Designing a nanobody against an iron-sulfur cluster assembly protein

The target is an iron-sulfur cluster assembly accessory protein from Candidatus Methanollivieraceae.

Target sequence: MVTVTNRAADEIKKILEEEGKEDRLLRIYLAEVDYNGPRYALKLEKGISEDDVKVERNGIGVVFERSLEIELKESQIDYIDDSCGSGFAVRDQNVGGCGYNCGSCGRC

Starting nanobody, numbered sequentially rather than by an antibody scheme: QVQLQESGGGLVQAGGSLRLSCAASGTIDAFDTMGWYRQAPGKQREWVAGIRGRSTTNYADFVKGRFTISRDNAKNTVFLQMNSLKPEDTAVYYCNRNTYSVNPGPGPWGKGTQVTVSS

Structure prediction before any mutation:
Amino acid sequence: MVTVTNRAADEIKKILEEEGKEDRLLRIYLAEVDYNGPRYALKLEKGISEDDVKVERNGIGVVFERSLEIELKESQIDYIDDSCGSGFAVRDQNVGGCGYNCGSCGRC
Amino acid sequence: QVQLQESGGGLVQAGGSLRLSCAASGTIDAFDTMGWYRQAPGKQREWVAGIRGRSTTNYADFVKGRFTISRDNAKNTVFLQMNSLKPEDTAVYYCNRNTYSVNPGPGPWGKGTQVTVSS
Repeated sequence: MVTVTNRAADEIKKILEEEGKEDRLLRIYLAEVDYNGPRYALKLEKGISEDDVKVERNGIGVVFERSLEIELKESQIDYIDDSCGSGFAVRDQNVGGCGYNCGSCGRC
Repeated sequence: QVQLQESGGGLVQAGGSLRLSCAASGTIDAFDTMGWYRQAPGKQREWVAGIRGRSTTNYADFVKGRFTISRDNAKNTVFLQMNSLKPEDTAVYYCNRNTYSVNPGPGPWGKGTQVTVSS
């Protein structure tokens, strides 16, 4: 079951207000696959199809392809804001720690 | 899939200015947090600045007050205005999306654009 953190929900609502698109959905999609596995990202979505799953989490309408449901079952939408940068993340809730990876940014 | 290309680098004297551009081959979504990074020879790549939406910006401490990240209203280009450049700013500068993780190896890196600051 995918979740949305309070921080991420707040940031998403700010974006929707800035864009004047408060009725839009948030799509989770597969952005790329690398040596660490699949990498998911977020985008605004206006429409859905029969191949989509829609859920509501923390006041946010979330949509993704049905084929991704098992992969996203334990995923969390979070907003990371630290010395290595900021942005939304879609990550496995079972991965603990500081919630960052300094390998590519060289800090934290 | 969005491809990003950096430009605007060059050779400049200390104290000078440069404006870097990051052109996208497709639409950059409002949830995309775009970032500038840099890598000097023999060092790890480091985050420089980020922008989300139209105007939400943040900066690494070492560039605060000297660099400004901005975004074209057409949404396909992100800029980094670099003022008061120092020799230690010499590096290859890259742009990338940082909307989906801080994992090592965010999306594919381009060739970057070289910035060289002479004393």

Nothing here has been measured; every structure and outcome is a computed prediction.

For F31G in CDR1 with G53L in CDR2, the prediction is far worse binding. The binder's Phe31 lies among target Ile12, Ile15, Leu26, Leu42, Leu44 and Phe88, while its Gly53 has no stable partner. Removing the ring probably empties this hydrophobic pocket, but the design cannot be placed reliably and either edit could contribute. The starting nanobody remains the baseline.

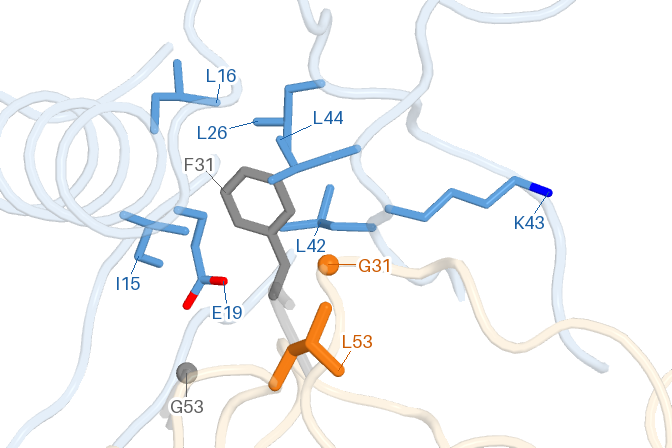
F31G and G53L, with old side chains gray, new ones orange and target residues, including Ile15, Leu26 and Leu42, blue. In every panel, a dashed line is a polar contact in that particular model; only those that persist from model to model count as bonds in the text.

The CDR3 edit N98R is predicted to stabilize binding. Asparagine here hydrogen-bonds to the backbone of target Ser86. Arginine instead forms a salt bridge with target Asp82 and a hydrogen bond to the Cys84 backbone, so its length and positive charge appear to suit this loop. The nanobody also shifts, bringing its Tyr37 against target Cys108. This design becomes the baseline.

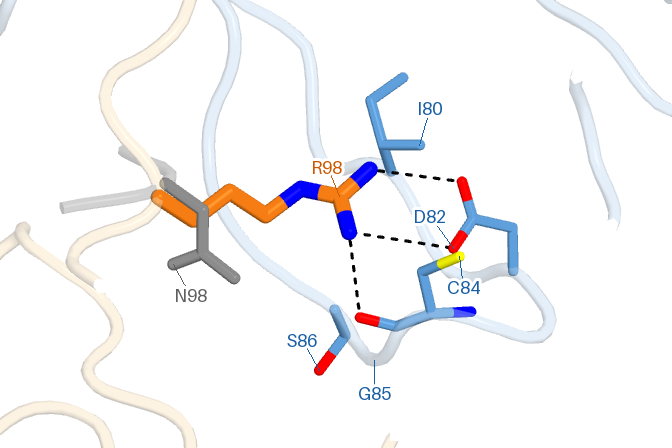
N98R beside target Asp82, Cys84 and Ser86.

If T33V in CDR1 and V102T in CDR3 are made, binding is expected to be comparable. Binder position 33 loses its hydroxyl and its hydrogen bond to target Ser86, while position 102 gains hydrogen bonds to the target backbone at Pro38 and Val90. Loss and gain may cancel, and neither edit is kept.

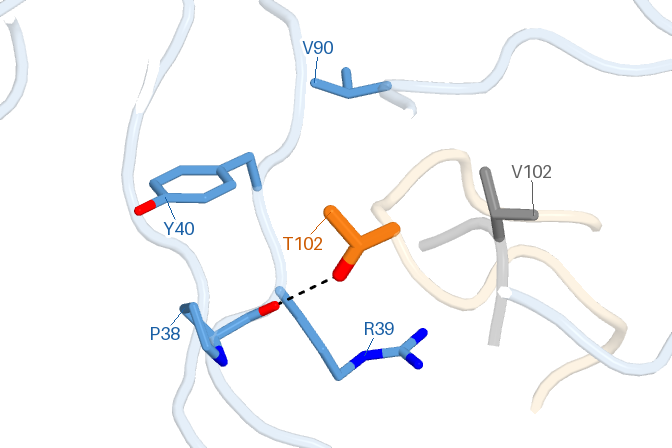
V102T near target Pro38 and Val90, with the old binder overlaid on the new pose.

The design with Y100T in CDR3 is predicted to perform on a par with the baseline. Like tyrosine, threonine rests against target Phe88, and it adds hydrogen bonds to the target backbone at Leu42 and Val90. The salt bridge from binder Lys75 to target Glu19 disappears, perhaps offsetting these gains. The baseline stands.

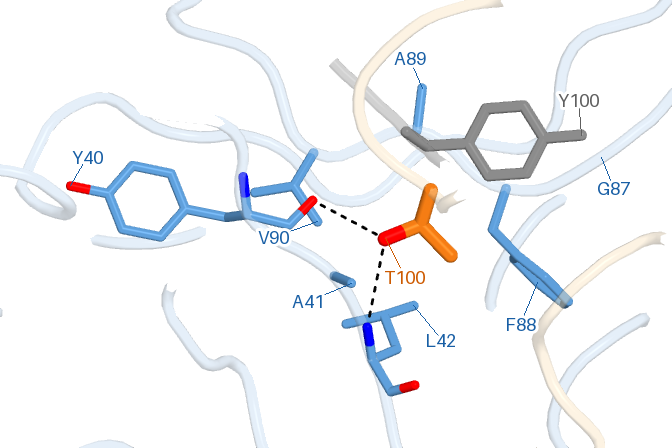
Y100T with target Leu42, Phe88 and Val90.

R54I in CDR2 with S101F in CDR3 moves predicted binding in neither direction. Isoleucine stays against target Glu18, and phenylalanine extends serine's contact with target Arg39 to Ala31 and Tyr40. However, CDR1 loses contact with target Lys43 and Glu19, so packing seems merely redistributed. The pair is set aside.

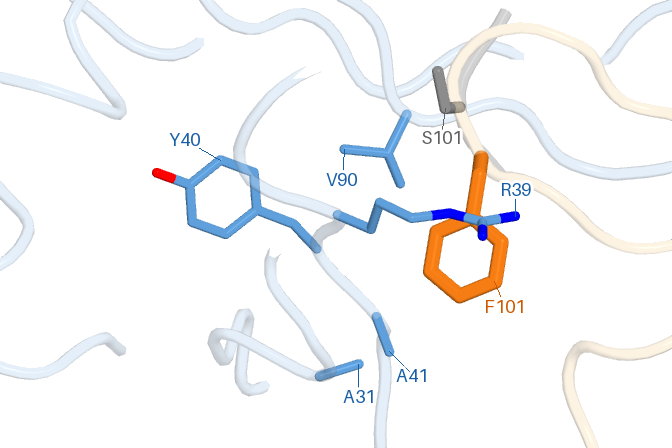
S101F with target Ala31, Arg39 and Tyr40.

For Y100W, the prediction is no real difference. The larger ring lies against target Ala89 instead of Phe88. Binder Asn103 gains a hydrogen bond to target Asn36, but contacts with the target helix at Glu18 and Glu19 lapse. Extra bulk appears to offer little, and the edit is dropped.

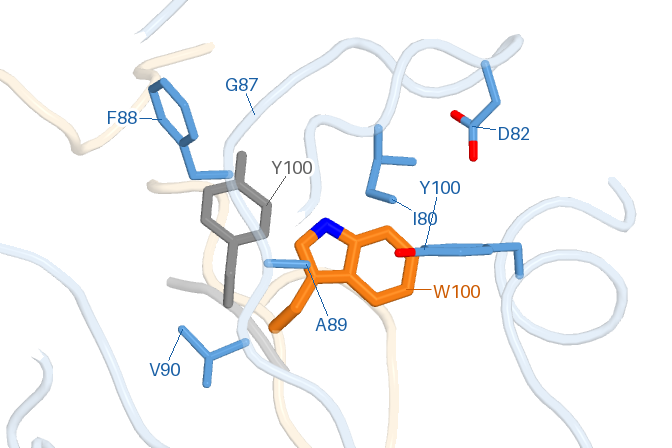
Y100W beside target Phe88, Ala89 and Val90.

Y100F is computed to be neutral for binding. Without its hydroxyl, the ring reaches a broader, largely nonpolar target surface that includes Ala41, Leu42, Ile77 and Val90. Contacts with target Lys43, Glu18 and Glu19 are lost, which may explain why richer local packing brings no overall gain. The baseline is unchanged.

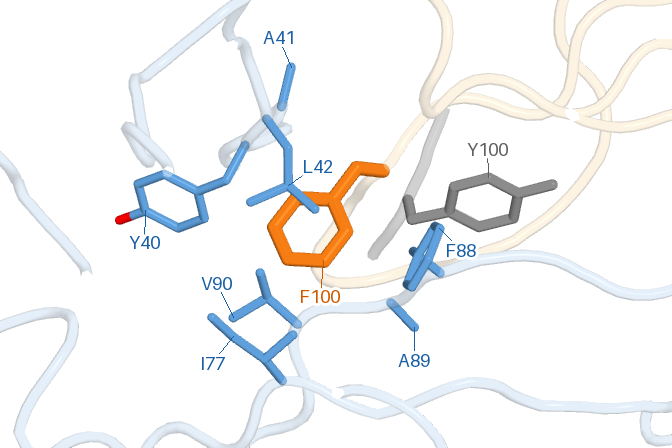
Y100F among target Leu42, Ile77, Phe88 and Val90.

If A30V in CDR1 and S101W in CDR3 are made, binding is expected to improve. Alanine touches target Glu19, whereas valine finds a hydrophobic partner in Ile15 of the same helix. Tryptophan trades serine's contact with target Arg39 for packing along the strand at Tyr40 and Ala41. Both edits plausibly bury more nonpolar surface, though this design cannot separate their effects. Both join N98R in the baseline.

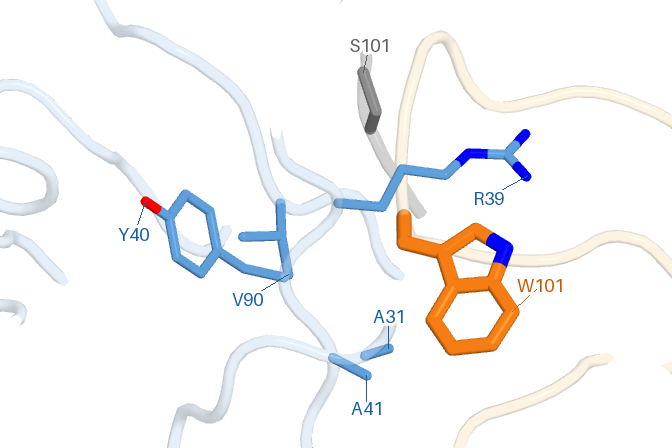
S101W with target Arg39, Tyr40 and Ala41.

The design with R54K in CDR2 and N103Y in CDR3 is predicted to perform worse than the baseline. Binder Arg54 now forms a salt bridge with target Glu19, which lysine only grazes despite having the same charge. Binder Asn103 has no lasting contact, and tyrosine merely brushes target Asn36 and Val95. The lost bridge, along with a lost hydrogen bond from binder Thr56 to target Glu18, may explain the decline. Neither edit is kept.

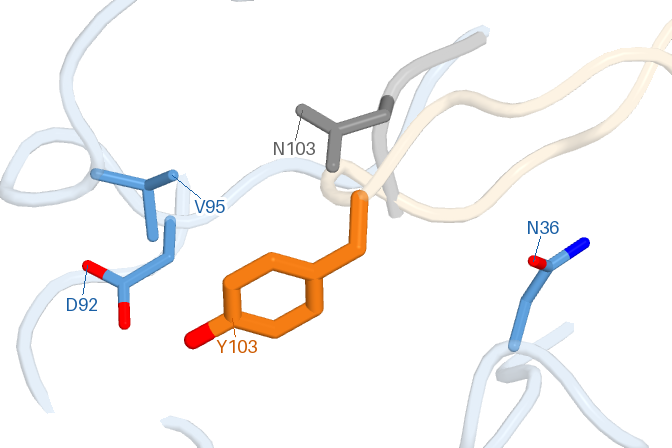
N103Y near target Asn36 and Val95, with the old binder overlaid on the new pose.

F31Y with Y100H sends predicted binding sharply downward. No reliable complex emerges, so only the old contacts offer clues. Tyrosine would bring a hydroxyl into the hydrophobic pocket that holds binder Phe31, and histidine would put a smaller, more polar ring against target Ala41, Leu42 and Phe88. Either could be costly, and the baseline stays.

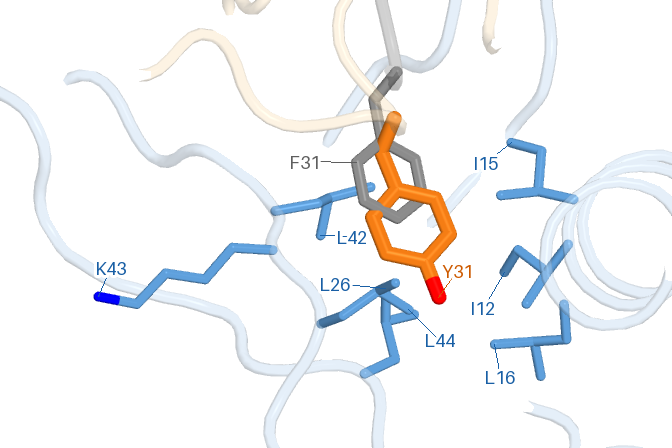
F31Y among target Ile12, Ile15, Leu26 and Leu44.

For R54I with Y100T, the prediction is better binding. Isoleucine replaces the salt bridge with packing against target Glu18 and Glu19. Threonine leaves tyrosine's partners Leu42, Phe88 and Val90 on the target, lying against Arg39 and Ala41 and hydrogen-bonding to the Tyr40 backbone. The nanobody repositions: its Arg98 releases target Asp82 and Cys84, and its Trp101 now lies along that loop.

Both edits appear in earlier neutral designs that lack Val30 and Trp101, so their value seems to depend on context. One possibility is that a smaller residue at binder position 100 lets the neighbouring tryptophan relocate. The pair enters the baseline.

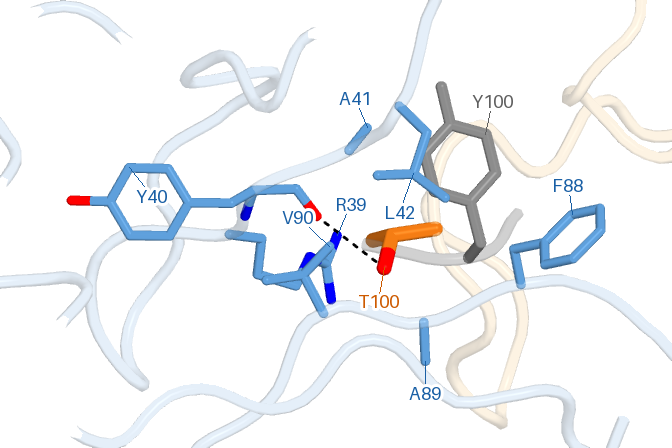
Y100T with target Arg39, Tyr40, Ala41 and Phe88.

The CDR3 edits T99I and W101S are predicted to destabilize binding severely. Binder position 99 makes only glancing contact with either side chain. Binder Trp101, by contrast, covers target Ile80, Asp82 and Cys84 through Gly87, hydrogen-bonds to Asp82 and pairs backbones with Phe88. Serine sits by target Arg39 instead, and its backbone bonds to Tyr40 and Val90 apparently cannot compensate. Both edits are discarded.

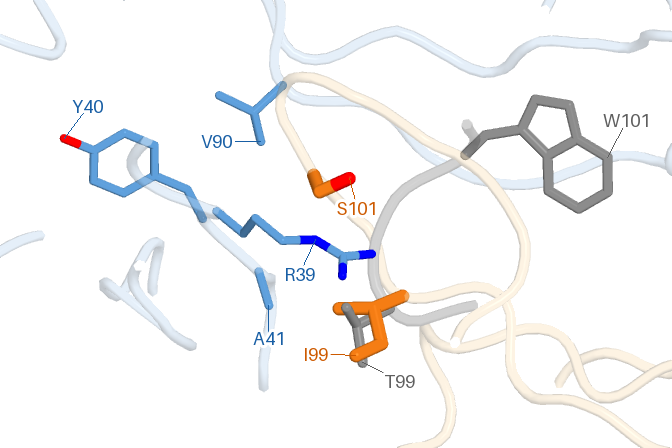
W101S and T99I near target Arg39, Tyr40 and Val90, with the old binder overlaid on the new pose.

If W101S and G105E are made in CDR3, binding is expected to be much poorer. Serine hydrogen-bonds to target Arg39, leaving tryptophan's site behind. Glycine skims target Cys108, while glutamate finds no steady partner. Binder Arg98 regains its bridge to target Asp82, but this seems too little to replace the lost packing. The baseline holds.

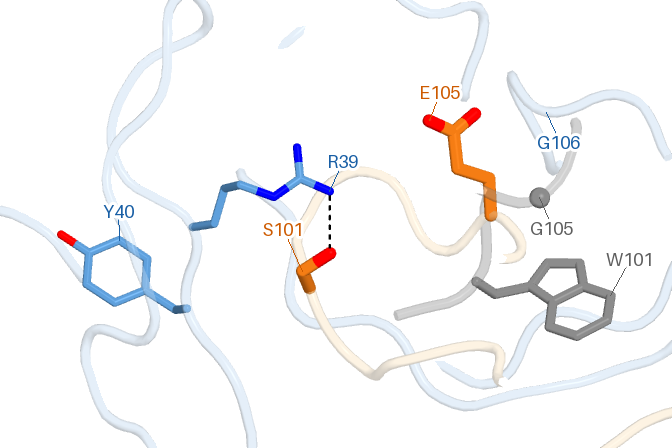
W101S and G105E with target Arg39, Tyr40 and Gly106, with the old binder overlaid on the new pose.

The design with W101S and V102T is predicted to perform worse than the baseline. Tryptophan's contacts give way to a backbone pairing with target Val90, and threonine, like valine, touches the target only lightly. The nanobody shifts, setting its framework residues Tyr37 and Arg45 against target Cys84 and Cys108, which may cushion the loss. The pair is not kept.

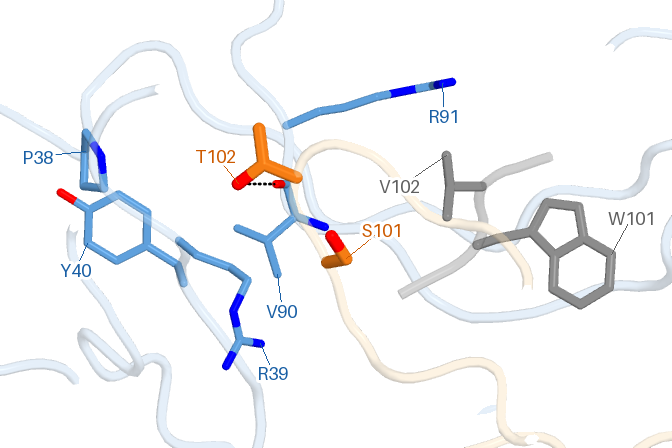
W101S and V102T near target Arg39 and Val90, with the old binder overlaid on the new pose.

V102T alone leaves predicted binding level. Valine only grazes target Arg39 and Asn101, and threonine makes no consistent contact, suggesting that this side chain matters little in the baseline. A change of pose restores the bridge from binder Arg98 to target Asp82 but costs CDR1 its contact with target Ile12. Valine stays.

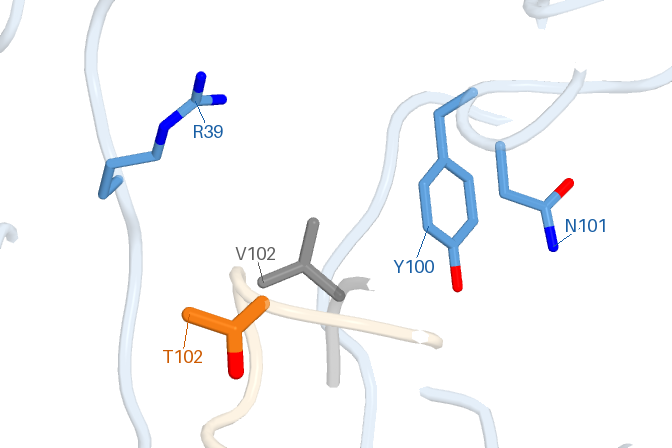
V102T with the target's Arg39, Tyr100 and Asn101.

For W101S alone, the prediction is far worse binding. Serine gives up the target stretch from Ile80 to Phe88 and scarcely reaches the strand around Tyr40. The nanobody moves and its Arg98 again bridges to target Asp82, without rescuing the design. This single edit isolates a large predicted contribution from binder Trp101, which is retained.

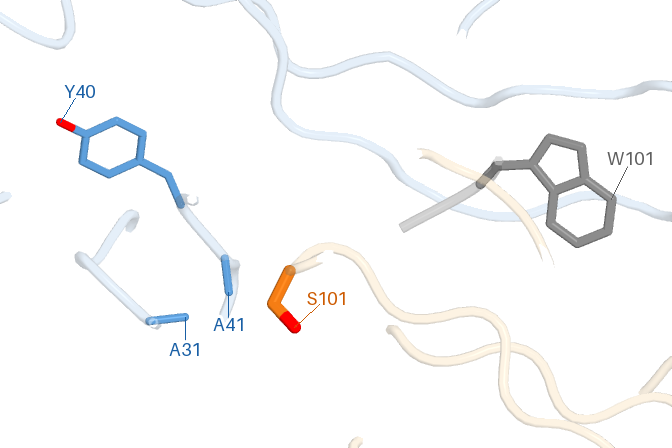
W101S near target Ala31, Tyr40 and Ala41, with the old binder overlaid on the new pose.

The CDR3 edit N103G is computed to be neutral for binding. Asparagine hydrogen-bonds to target Asp82 and rests against Cys84, while glycine makes only faint contacts elsewhere. Asparagine's interactions may be worth little, or new packing between binder Val102 and target Ala89 may compensate. The baseline is kept.

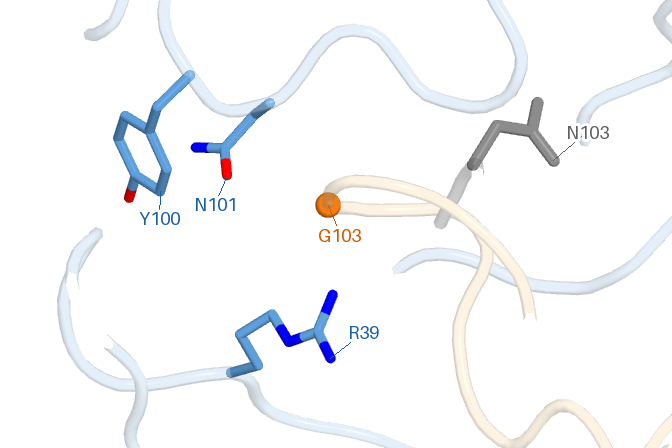
N103G with the target's Arg39, Tyr100 and Asn101.

The best design overall carries A30V, R54I, N98R, Y100T and S101W. It is predicted to bind far better than the starting nanobody, and its interface is modelled with confidence.

Final sequence: QVQLQESGGGLVQAGGSLRLSCAASGTIDVFDTMGWYRQAPGKQREWVAGIRGISTTNYADFVKGRFTISRDNAKNTVFLQMNSLKPEDTAVYYCNRRTTWVNPGPGPWGKGTQVTVSS

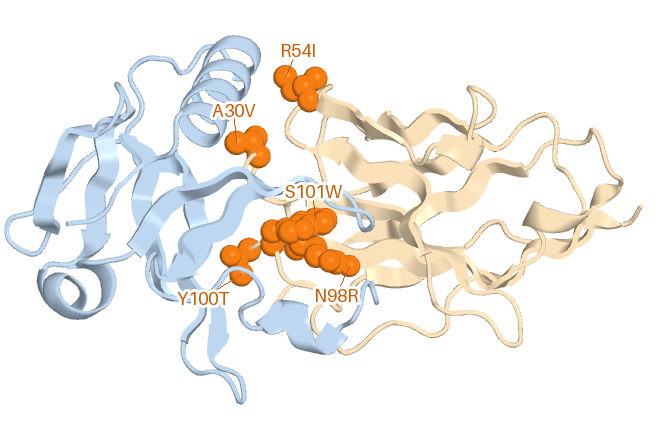
The final complex, with the target pale blue, the binder pale orange and side chains that differ from the start as orange spheres.

The predictions favor a binder with two aromatic anchors. Phe31 fills the hydrophobic pocket between the target helix bearing Ile12 and Ile15 and the neighbouring strands. Trp101 covers the target loop from Asp82 to Gly87, supplying both a broad surface and a hydrogen bond. Around these, the favored binder has a small hydrophobic Val30 against target Ile15, Ile54 against target Glu18 and Glu19, and a compact Thr100 bonded to the backbone of target Tyr40, although each of these arrives as part of a pair. Binder Arg98 helps when introduced, but its salt bridge is absent from the final model.

The predictions argue most directly against shrinking binder Trp101 to serine. They also caution against removing the Phe31 ring, adding a hydroxyl to it or placing lysine at binder position 54, though that evidence comes from paired edits. Swapping tyrosine for phenylalanine or tryptophan at binder position 100, or making V102T or N103G alone, brings no predicted gain.